# Nanobody variants against a Pseudomonas aeruginosa DUF2283 domain-containing protein

The target, a DUF2283 domain-containing protein from Pseudomonas aeruginosa: MAVMGVVCGYHASLPRYAVRTDDGFAIVDVLVGELRIGDSVRGPLENNGMAVLINRTTGELVEVAVEAVHASQDAAESLLRRK

The starting nanobody, numbered sequentially along the chain: QVQLVESGGGLVQAGGSLRLSCAASGNLRNVKSVGWYRQTPGSQRELVATIDVRNTNYAGNTNYVDSVKGRFTISGDNAKNTVYLQMSSLKPEDTAVYYCNLQKQDDEGYWSMEYWGQGTQVTVSS

In silico complex, binder last:
Amino acid sequence: MAVMGVVCGYHASLPRYAVRTDDGFAIVDVLVGELRIGDSVRGPLENNGMAVLINRTTGELVEVAVEAVHASQDAAESLLRRK
Amino acid sequence: QVQLVESGGGLVQAGGSLRLSCAASGNLRNVKSVGWYRQTPGSQRELVATIDVRNTNYAGNTNYVDSVKGRFTISGDNAKNTVYLQMSSLKPEDTAVYYCNLQKQDDEGYWSMEYWGQGTQVTVSS
């Protein structure tokens, strides 16, 4: 169930990122590690919950909480805004 | 949903000109800037030019990479939701895929999100 995605959005003060995938957007909160705009990631972005992503751009693992999956563009923007 | 469609690419002789267009559609609220990037195989995308579109009552601030200053001009047509890149005095080094980039951000900077077009090939022959 590994999905490829590209980090395309962030929250200014929370460790929250949007990841664009073929099936819409995922919203993740980073627990351990780093994500940056433009990073390519691979991992279980089809279900909410705790996950480990491979940051293919840096070669490092990133622990995240997946907060949303398959979000529309408008939904992803709304979720990024929330505190 | 935001879609960006680039057009205007093609083959041109060195010294020639092309105009690229990026037509934006969908939800265009909170757009801060639109820009052009380019990429050659094996390299990261490089910023070419950006235009700030948030201030609708003034000409947007523009920014260019040094290698295109004086040769390329970015501009916008708010009525058509389209941004242009006028490329003049083209060089073989300008050969690349050119991508439109749209960046959204709220006025307070609490979040940011970017969108990309599919790209258009520009090939400059010597």

All structures and binding outcomes here were predicted by computation, and none came from an assay.

## CDR1 and the CDR3 strand

Consider N30D with K104L, made on the starting design as the first template (the best design so far). In the binder's CDR1, N30 grazed target R81, while K104 in CDR3 lay against target E77 and formed a salt bridge with it. Predicted binding worsened, and the template stayed. The variant could not be placed reliably. Leucine cannot form that salt bridge, which was a plausible cost, though N30D may also have contributed.

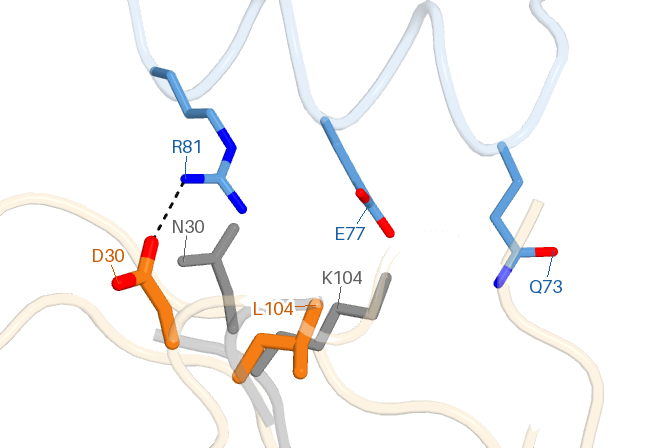
Binder K104L and N30D near target Q73, E77 and R81, with old side chains in gray, new ones in orange and target residues in blue. In every panel, a dashed line is a polar contact in that particular model; the text counts only contacts that most of the models share.

G109L with Y110N changed two CDR3 residues beside the target's loop residue A12, which G109 brushed and Y110 hydrogen-bonded backbone to backbone. Scored against the template, predicted binding was about equivalent, so neither mutation was kept. Both contacts survived. A backbone bond needs no particular side chain, which probably explained why the tyrosine ring was dispensable here.

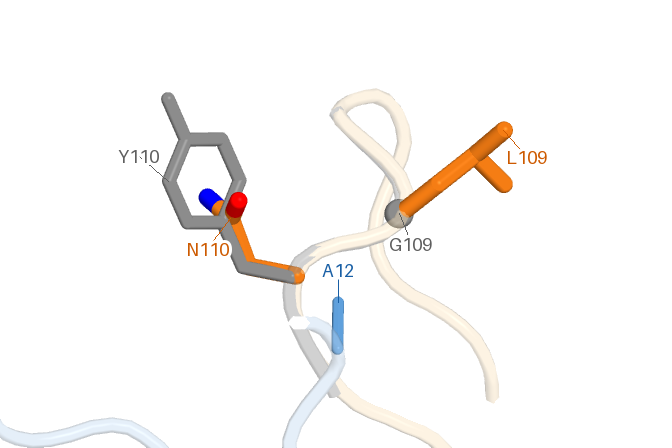
Binder Y110N and G109L beside target A12.

W111L replaced a CDR3 tryptophan resting on E77 and R81 of the target helix. Predicted engagement persisted essentially unchanged, and the template kept W111. The leucine met E77 and L80, and binder D106 gained a salt bridge with R81. A smaller hydrophobic side chain apparently sufficed, perhaps helped by that new charge pair.

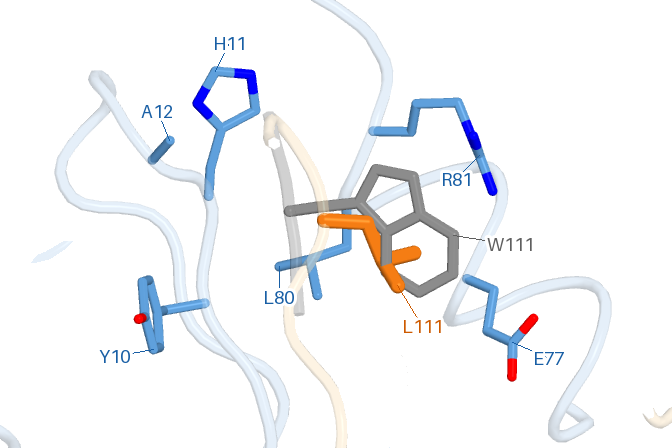
Binder W111L among target Y10, H11, A12, E77, L80 and R81.

Next came K104H with S112W. K104 held the salt bridge to E77, and CDR3 residue S112 sat against Y10 on a target strand, sharing a backbone hydrogen bond with it. Predicted binding fell sharply, and the pair was dropped. No dependable pose emerged. A mostly neutral histidine would be a poor partner for E77, and tryptophan might have crowded the strand pairing, but their effects could not be separated.

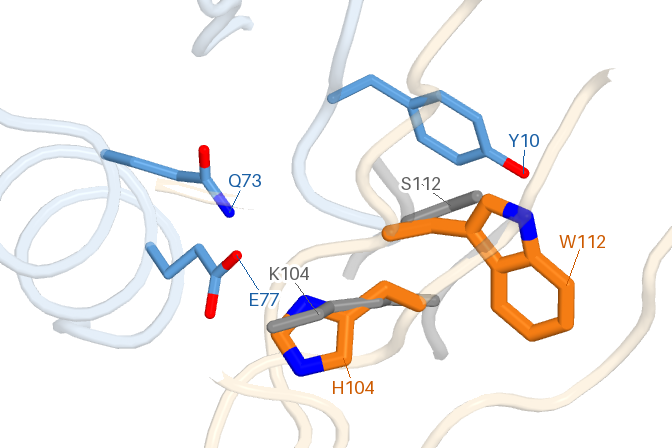
Binder S112W and K104H near target Y10, Q73 and E77, with the variant laid onto the template's pose.

G109D with Y115Q altered the glycine that skimmed A12 and a CDR3 tyrosine that leaned on target Q73 and hydrogen-bonded to E77. The modelled binding was judged far worse, leaving the template in place. The binder's position became uncertain. Glutamine may have offered too little nonpolar surface against the helix, or aspartate may have been unwelcome at 109.

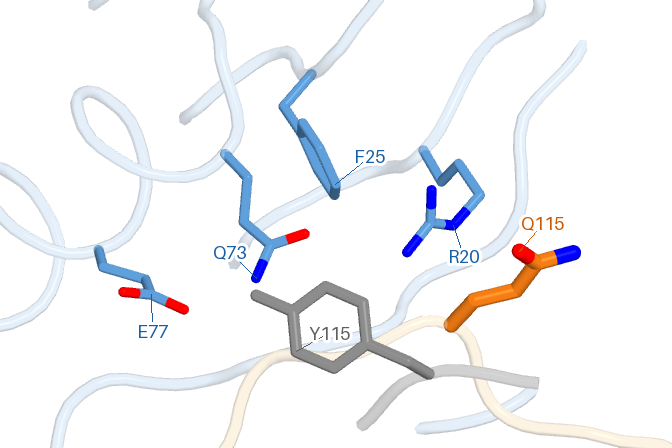
Binder Y115Q with target R20, F25, Q73 and E77.

## The pocket between the target's strands and helix

M113F with E114D changed the core of the CDR3 contact. M113 reached among target C8, G9, A18 and F25 on the strands and E77 and L80 on the helix. E114 made a backbone hydrogen bond with C8 and touched C8 and I37. Predicted engagement intensified, and this variant became the template.

F113 contacted A18, F25, A76, E77 and L80, while D114 kept the backbone bond but no longer lay against C8 or I37. In the framework, binder Q1 gained contact with target D74, V2 moved its backbone bond from Q73 to D74, and R45 came near the like-charged target R20. A rigid aromatic ring plausibly filled this largely hydrophobic pocket better than methionine, although the gain belonged to the pair.

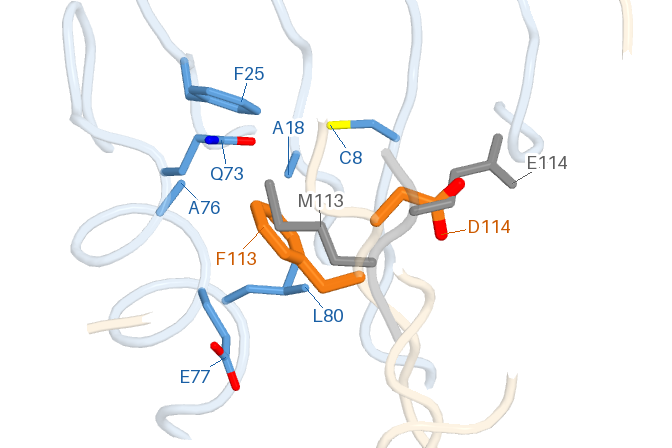
Binder M113F and E114D with target C8, A18, F25, Q73, A76, E77 and L80.

Now take Y115I alone. In the new template, Y115 lay against Q73 and E77 and hydrogen-bonded to D74 and E77. Predicted binding improved, and I115 was carried forward. Isoleucine touched only Q73, but F113 gained contact with C8, binder Q1 and V2 returned to Q73, and K104 no longer sat near the like-charged R81. The tyrosine's hydrogen bonds were evidently expendable. A compact hydrophobic residue that favors strand geometry may have let its neighbors seat better.

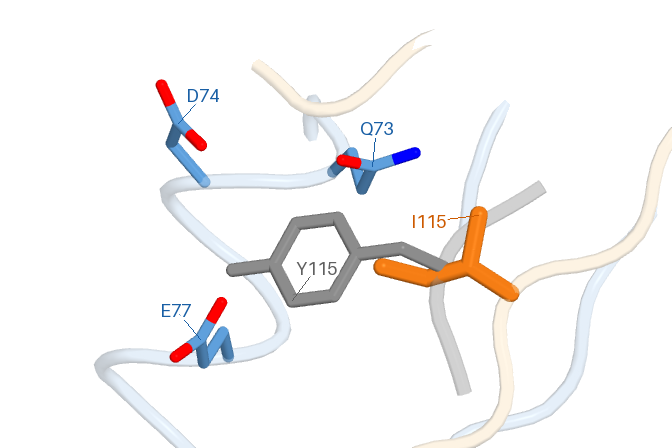
Binder Y115I beside target Q73, D74 and E77.

F113V with D114Y was then scored against that template, in which F113 contacted C8, A18, F25, Q73, A76, E77 and L80, and D114 both touched C8 and bonded to its backbone. Predicted binding was judged much worse, and both mutations were discarded. No trustworthy placement was found. Valine probably left much of the pocket empty, and the bulky tyrosine may have added to the problem.

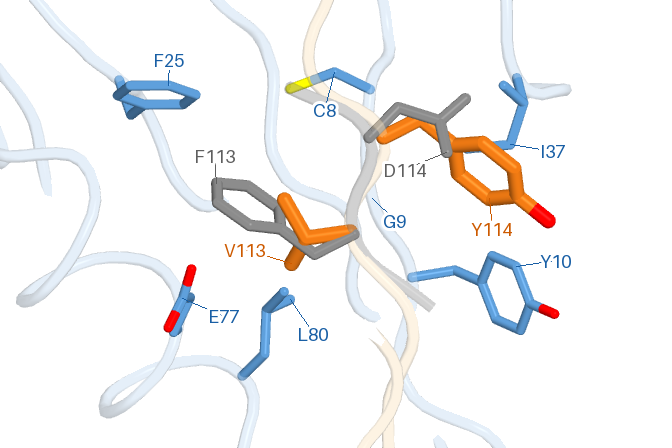
Binder F113V and D114Y with target C8, G9, Y10, F25, I37, E77 and L80.

S112I with D114F changed the residues flanking F113, which touched and backbone-paired with Y10 and C8, respectively. Predicted engagement waned markedly, so the template stood. Yet both backbone bonds remained, and F114 also reached I37. Binder N27 gained a hydrogen bond to D74, and D106 and E108 formed salt bridges with R81. Meanwhile, Q1 lost its backbone bond to D74, K104 its close fit against E77, and W111 its contact with H11. These exchanges did not clearly explain so large a drop.

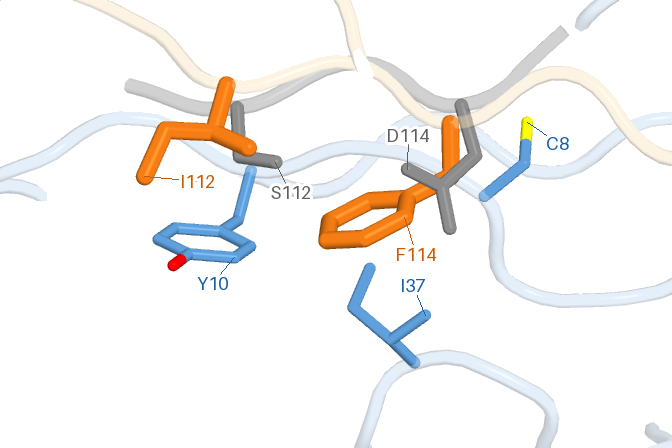
Binder S112I and D114F beside target C8, Y10 and I37.

## The helix edge and the pocket

Consider N30W, at the CDR1 position that only grazed R81. It left predicted binding about the same and was not adopted. Even tryptophan made only glancing contact with E77 and R81, suggesting that this position lay too far out for extra bulk to help.

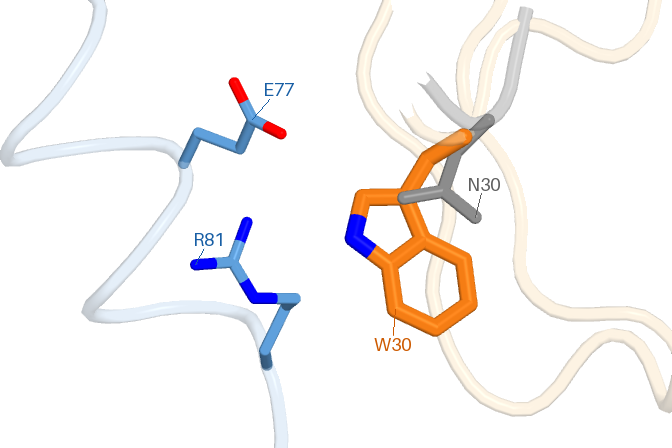
Binder N30W near target E77 and R81.

F113N changed only the residue seated among A18, F25, L80 and their neighbors. Against the template, its computed binding was far worse, and F113 stayed. The model gave no reliable complex. As a lone mutation, this was the clearest evidence that position 113 mattered: a small polar amide would probably lose both the ring's hydrophobic contact and its own hydrogen bonds to water on entering the pocket.

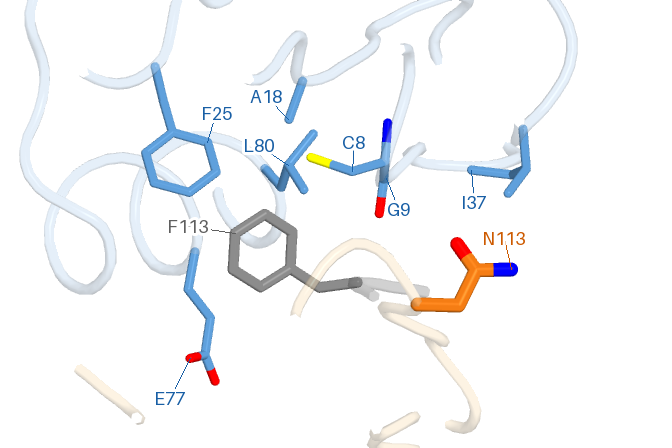
Binder F113N with target C8, G9, A18, F25, I37, E77 and L80, with the variant laid onto the template's pose.

S112G with F113W replaced the serine paired with Y10 and the phenylalanine in the pocket. Predicted engagement weakened greatly, and neither was retained. The pose was left unresolved. Tryptophan may have exceeded the available space, glycine may have loosened the strand, or both.

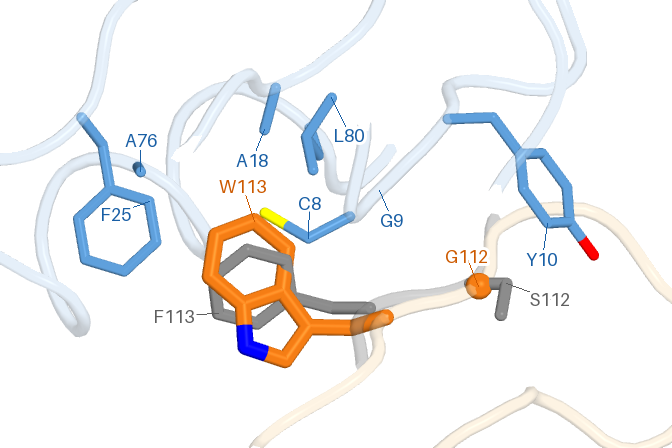
Binder F113W and S112G with target C8, G9, Y10, A18, F25, A76 and L80.

Then came Y110N with F113S, changing the backbone partner of A12 along with the pocket residue. Binding was predicted to be far poorer, so the template remained. No convincing arrangement appeared. Since Y110N had been tolerated alongside G109L, the small polar serine was the likelier cause, in line with F113N.

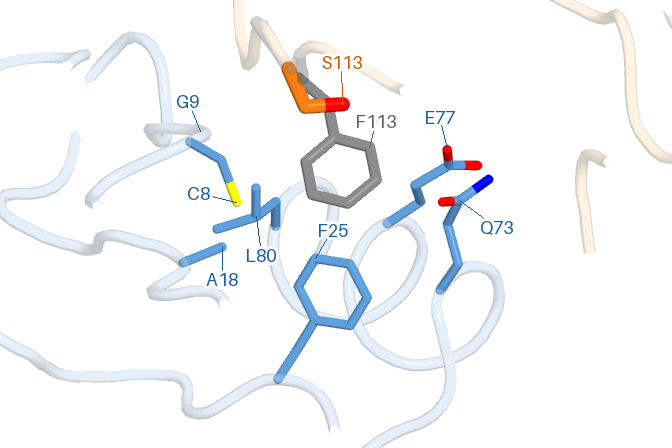
Binder F113S with target C8, G9, A18, F25, Q73, E77 and L80.

F113K with D114S altered the pocket's ring and the adjacent backbone partner of C8. Its predicted binding scored far below the template's, and it was set aside. This variant also lacked a credible pose. Burying lysine's charge among nonpolar side chains would probably be costly even with E77 nearby, although D114S was never tested separately.

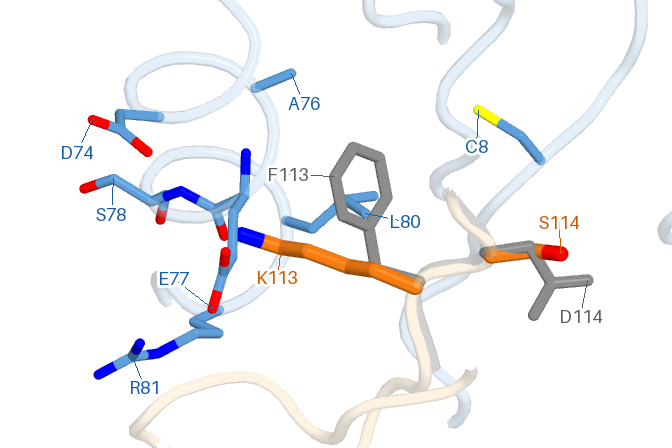
Binder F113K and D114S with target C8, D74, A76, E77, S78, L80 and R81, with the variant laid onto the template's pose.

## The ends of the strand pairing

Y110D with I115H changed both ends of the binder's contact strand, where Y110 bonded to the backbone of A12 and I115 rested on Q73. Predicted engagement dropped steeply, and the template was unchanged. D110 kept the backbone bond, and H115 still touched Q73 while hydrogen-bonding to Q73 and E77, but the pose shifted. As with the Y115Q variant, a polar residue at 115 may have seated poorly, though neither mutation there was isolated.

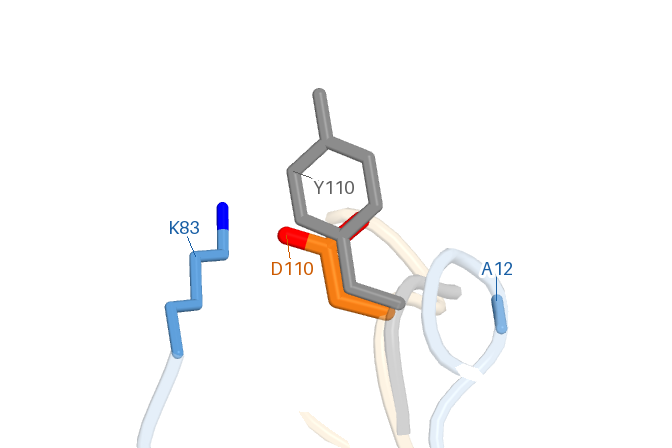
Binder Y110D with target A12 and K83.

Consider K104Y with Y110T, which replaced the lysine salt-bridged to E77 and the tyrosine bonded to A12. Predicted binding was much worse, and the pair was not kept. No pose could be assigned with confidence. Every variant lacking K104 had now fared worse, which suggested that its charge mattered, although each carried a second mutation.

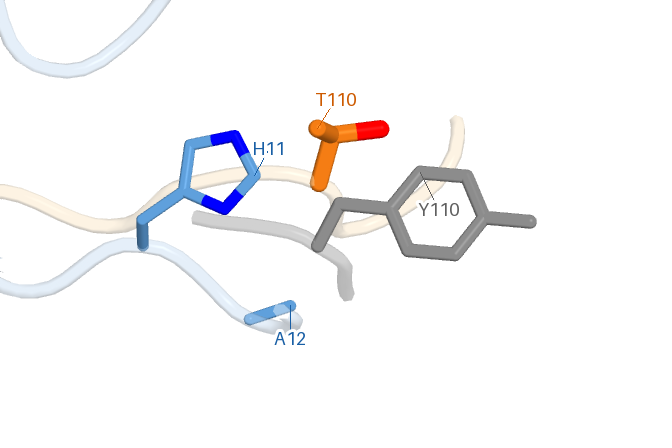
Binder Y110T beside target H11 and A12.

W111R replaced a tryptophan that, in this template, lay against H11 and R81. The computed binding was judged far worse, so W111 stayed. The binder had no well-defined position. Because leucine had been tolerated on the starting design, lost size alone seemed an unlikely cause. More plausibly, arginine put a positive charge beside R81 where a hydrophobic surface was preferred.

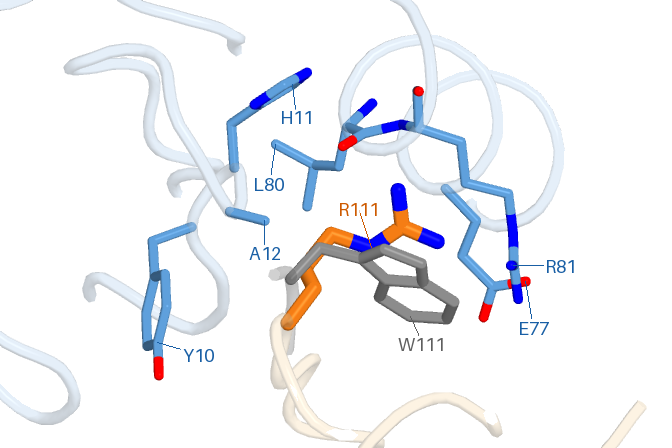
Binder W111R among target Y10, H11, A12, E77, L80 and R81.

Q103R with Y110E changed a CDR3 glutamine with no consistent target contact and the tyrosine backbone-bonded to A12. Predicted engagement strengthened, and the variant became the template. R103 only brushed I37, whereas E110 kept the A12 bond, lay against H11 and hydrogen-bonded to S13. Glutamate may have reached loop partners that the shorter N110 and D110 had not, but the contribution of Q103R remained unseparated.

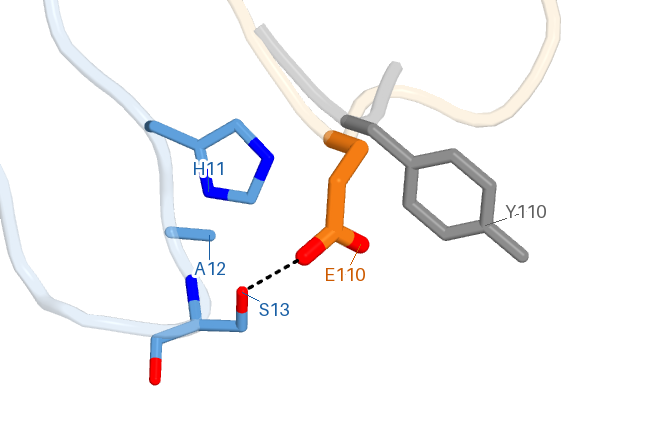
Binder Y110E beside target H11, A12 and S13.

## The interface as a whole

That variant was the best overall, carrying Q103R, Y110E, M113F, E114D and Y115I. Its predicted binding was far better than the starting design's, with moderate confidence in the modelled interface.

Its sequence: QVQLVESGGGLVQAGGSLRLSCAASGNLRNVKSVGWYRQTPGSQRELVATIDVRNTNYAGNTNYVDSVKGRFTISGDNAKNTVYLQMSSLKPEDTAVYYCNLRKQDDEGEWSFDIWGQGTQVTVSS

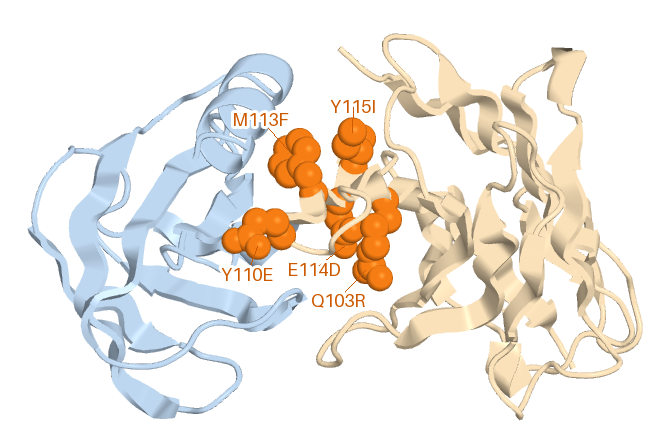
The whole final complex, with the target in pale blue, the binder in pale orange and side chains that differ from the start as orange spheres.

For this target, the predictions favored a CDR3 strand whose positions 110, 112 and 114 paired with the backbone of target A12, Y10 and C8, placing residue 113 in the pocket between the strands and helix. Phenylalanine was the preferred occupant, with methionine workable. Asparagine alone was heavily penalized, as were paired variants carrying valine, serine, lysine or tryptophan there. On either side, the predictions favored serine at 112 and aspartate at 114. Variants with bulky residues at those positions, or glycine at 112, all fared poorly.

Along the helix, the predictions favored lysine at 104 for target E77, a hydrophobic residue rather than arginine at 111 near R81, and isoleucine at 115 against Q73, where variants with glutamine or histidine did badly. Binder Q1 and V2 added contacts around Q73 and D74, while extra bulk at 30 brought no gain. At the target's loop, glutamate at 110, together with R103, was favored. Extra hydrogen bonds or salt bridges did not by themselves ensure better predicted binding, so the safest guide was to keep the strand pairing and the fit of the pocket intact.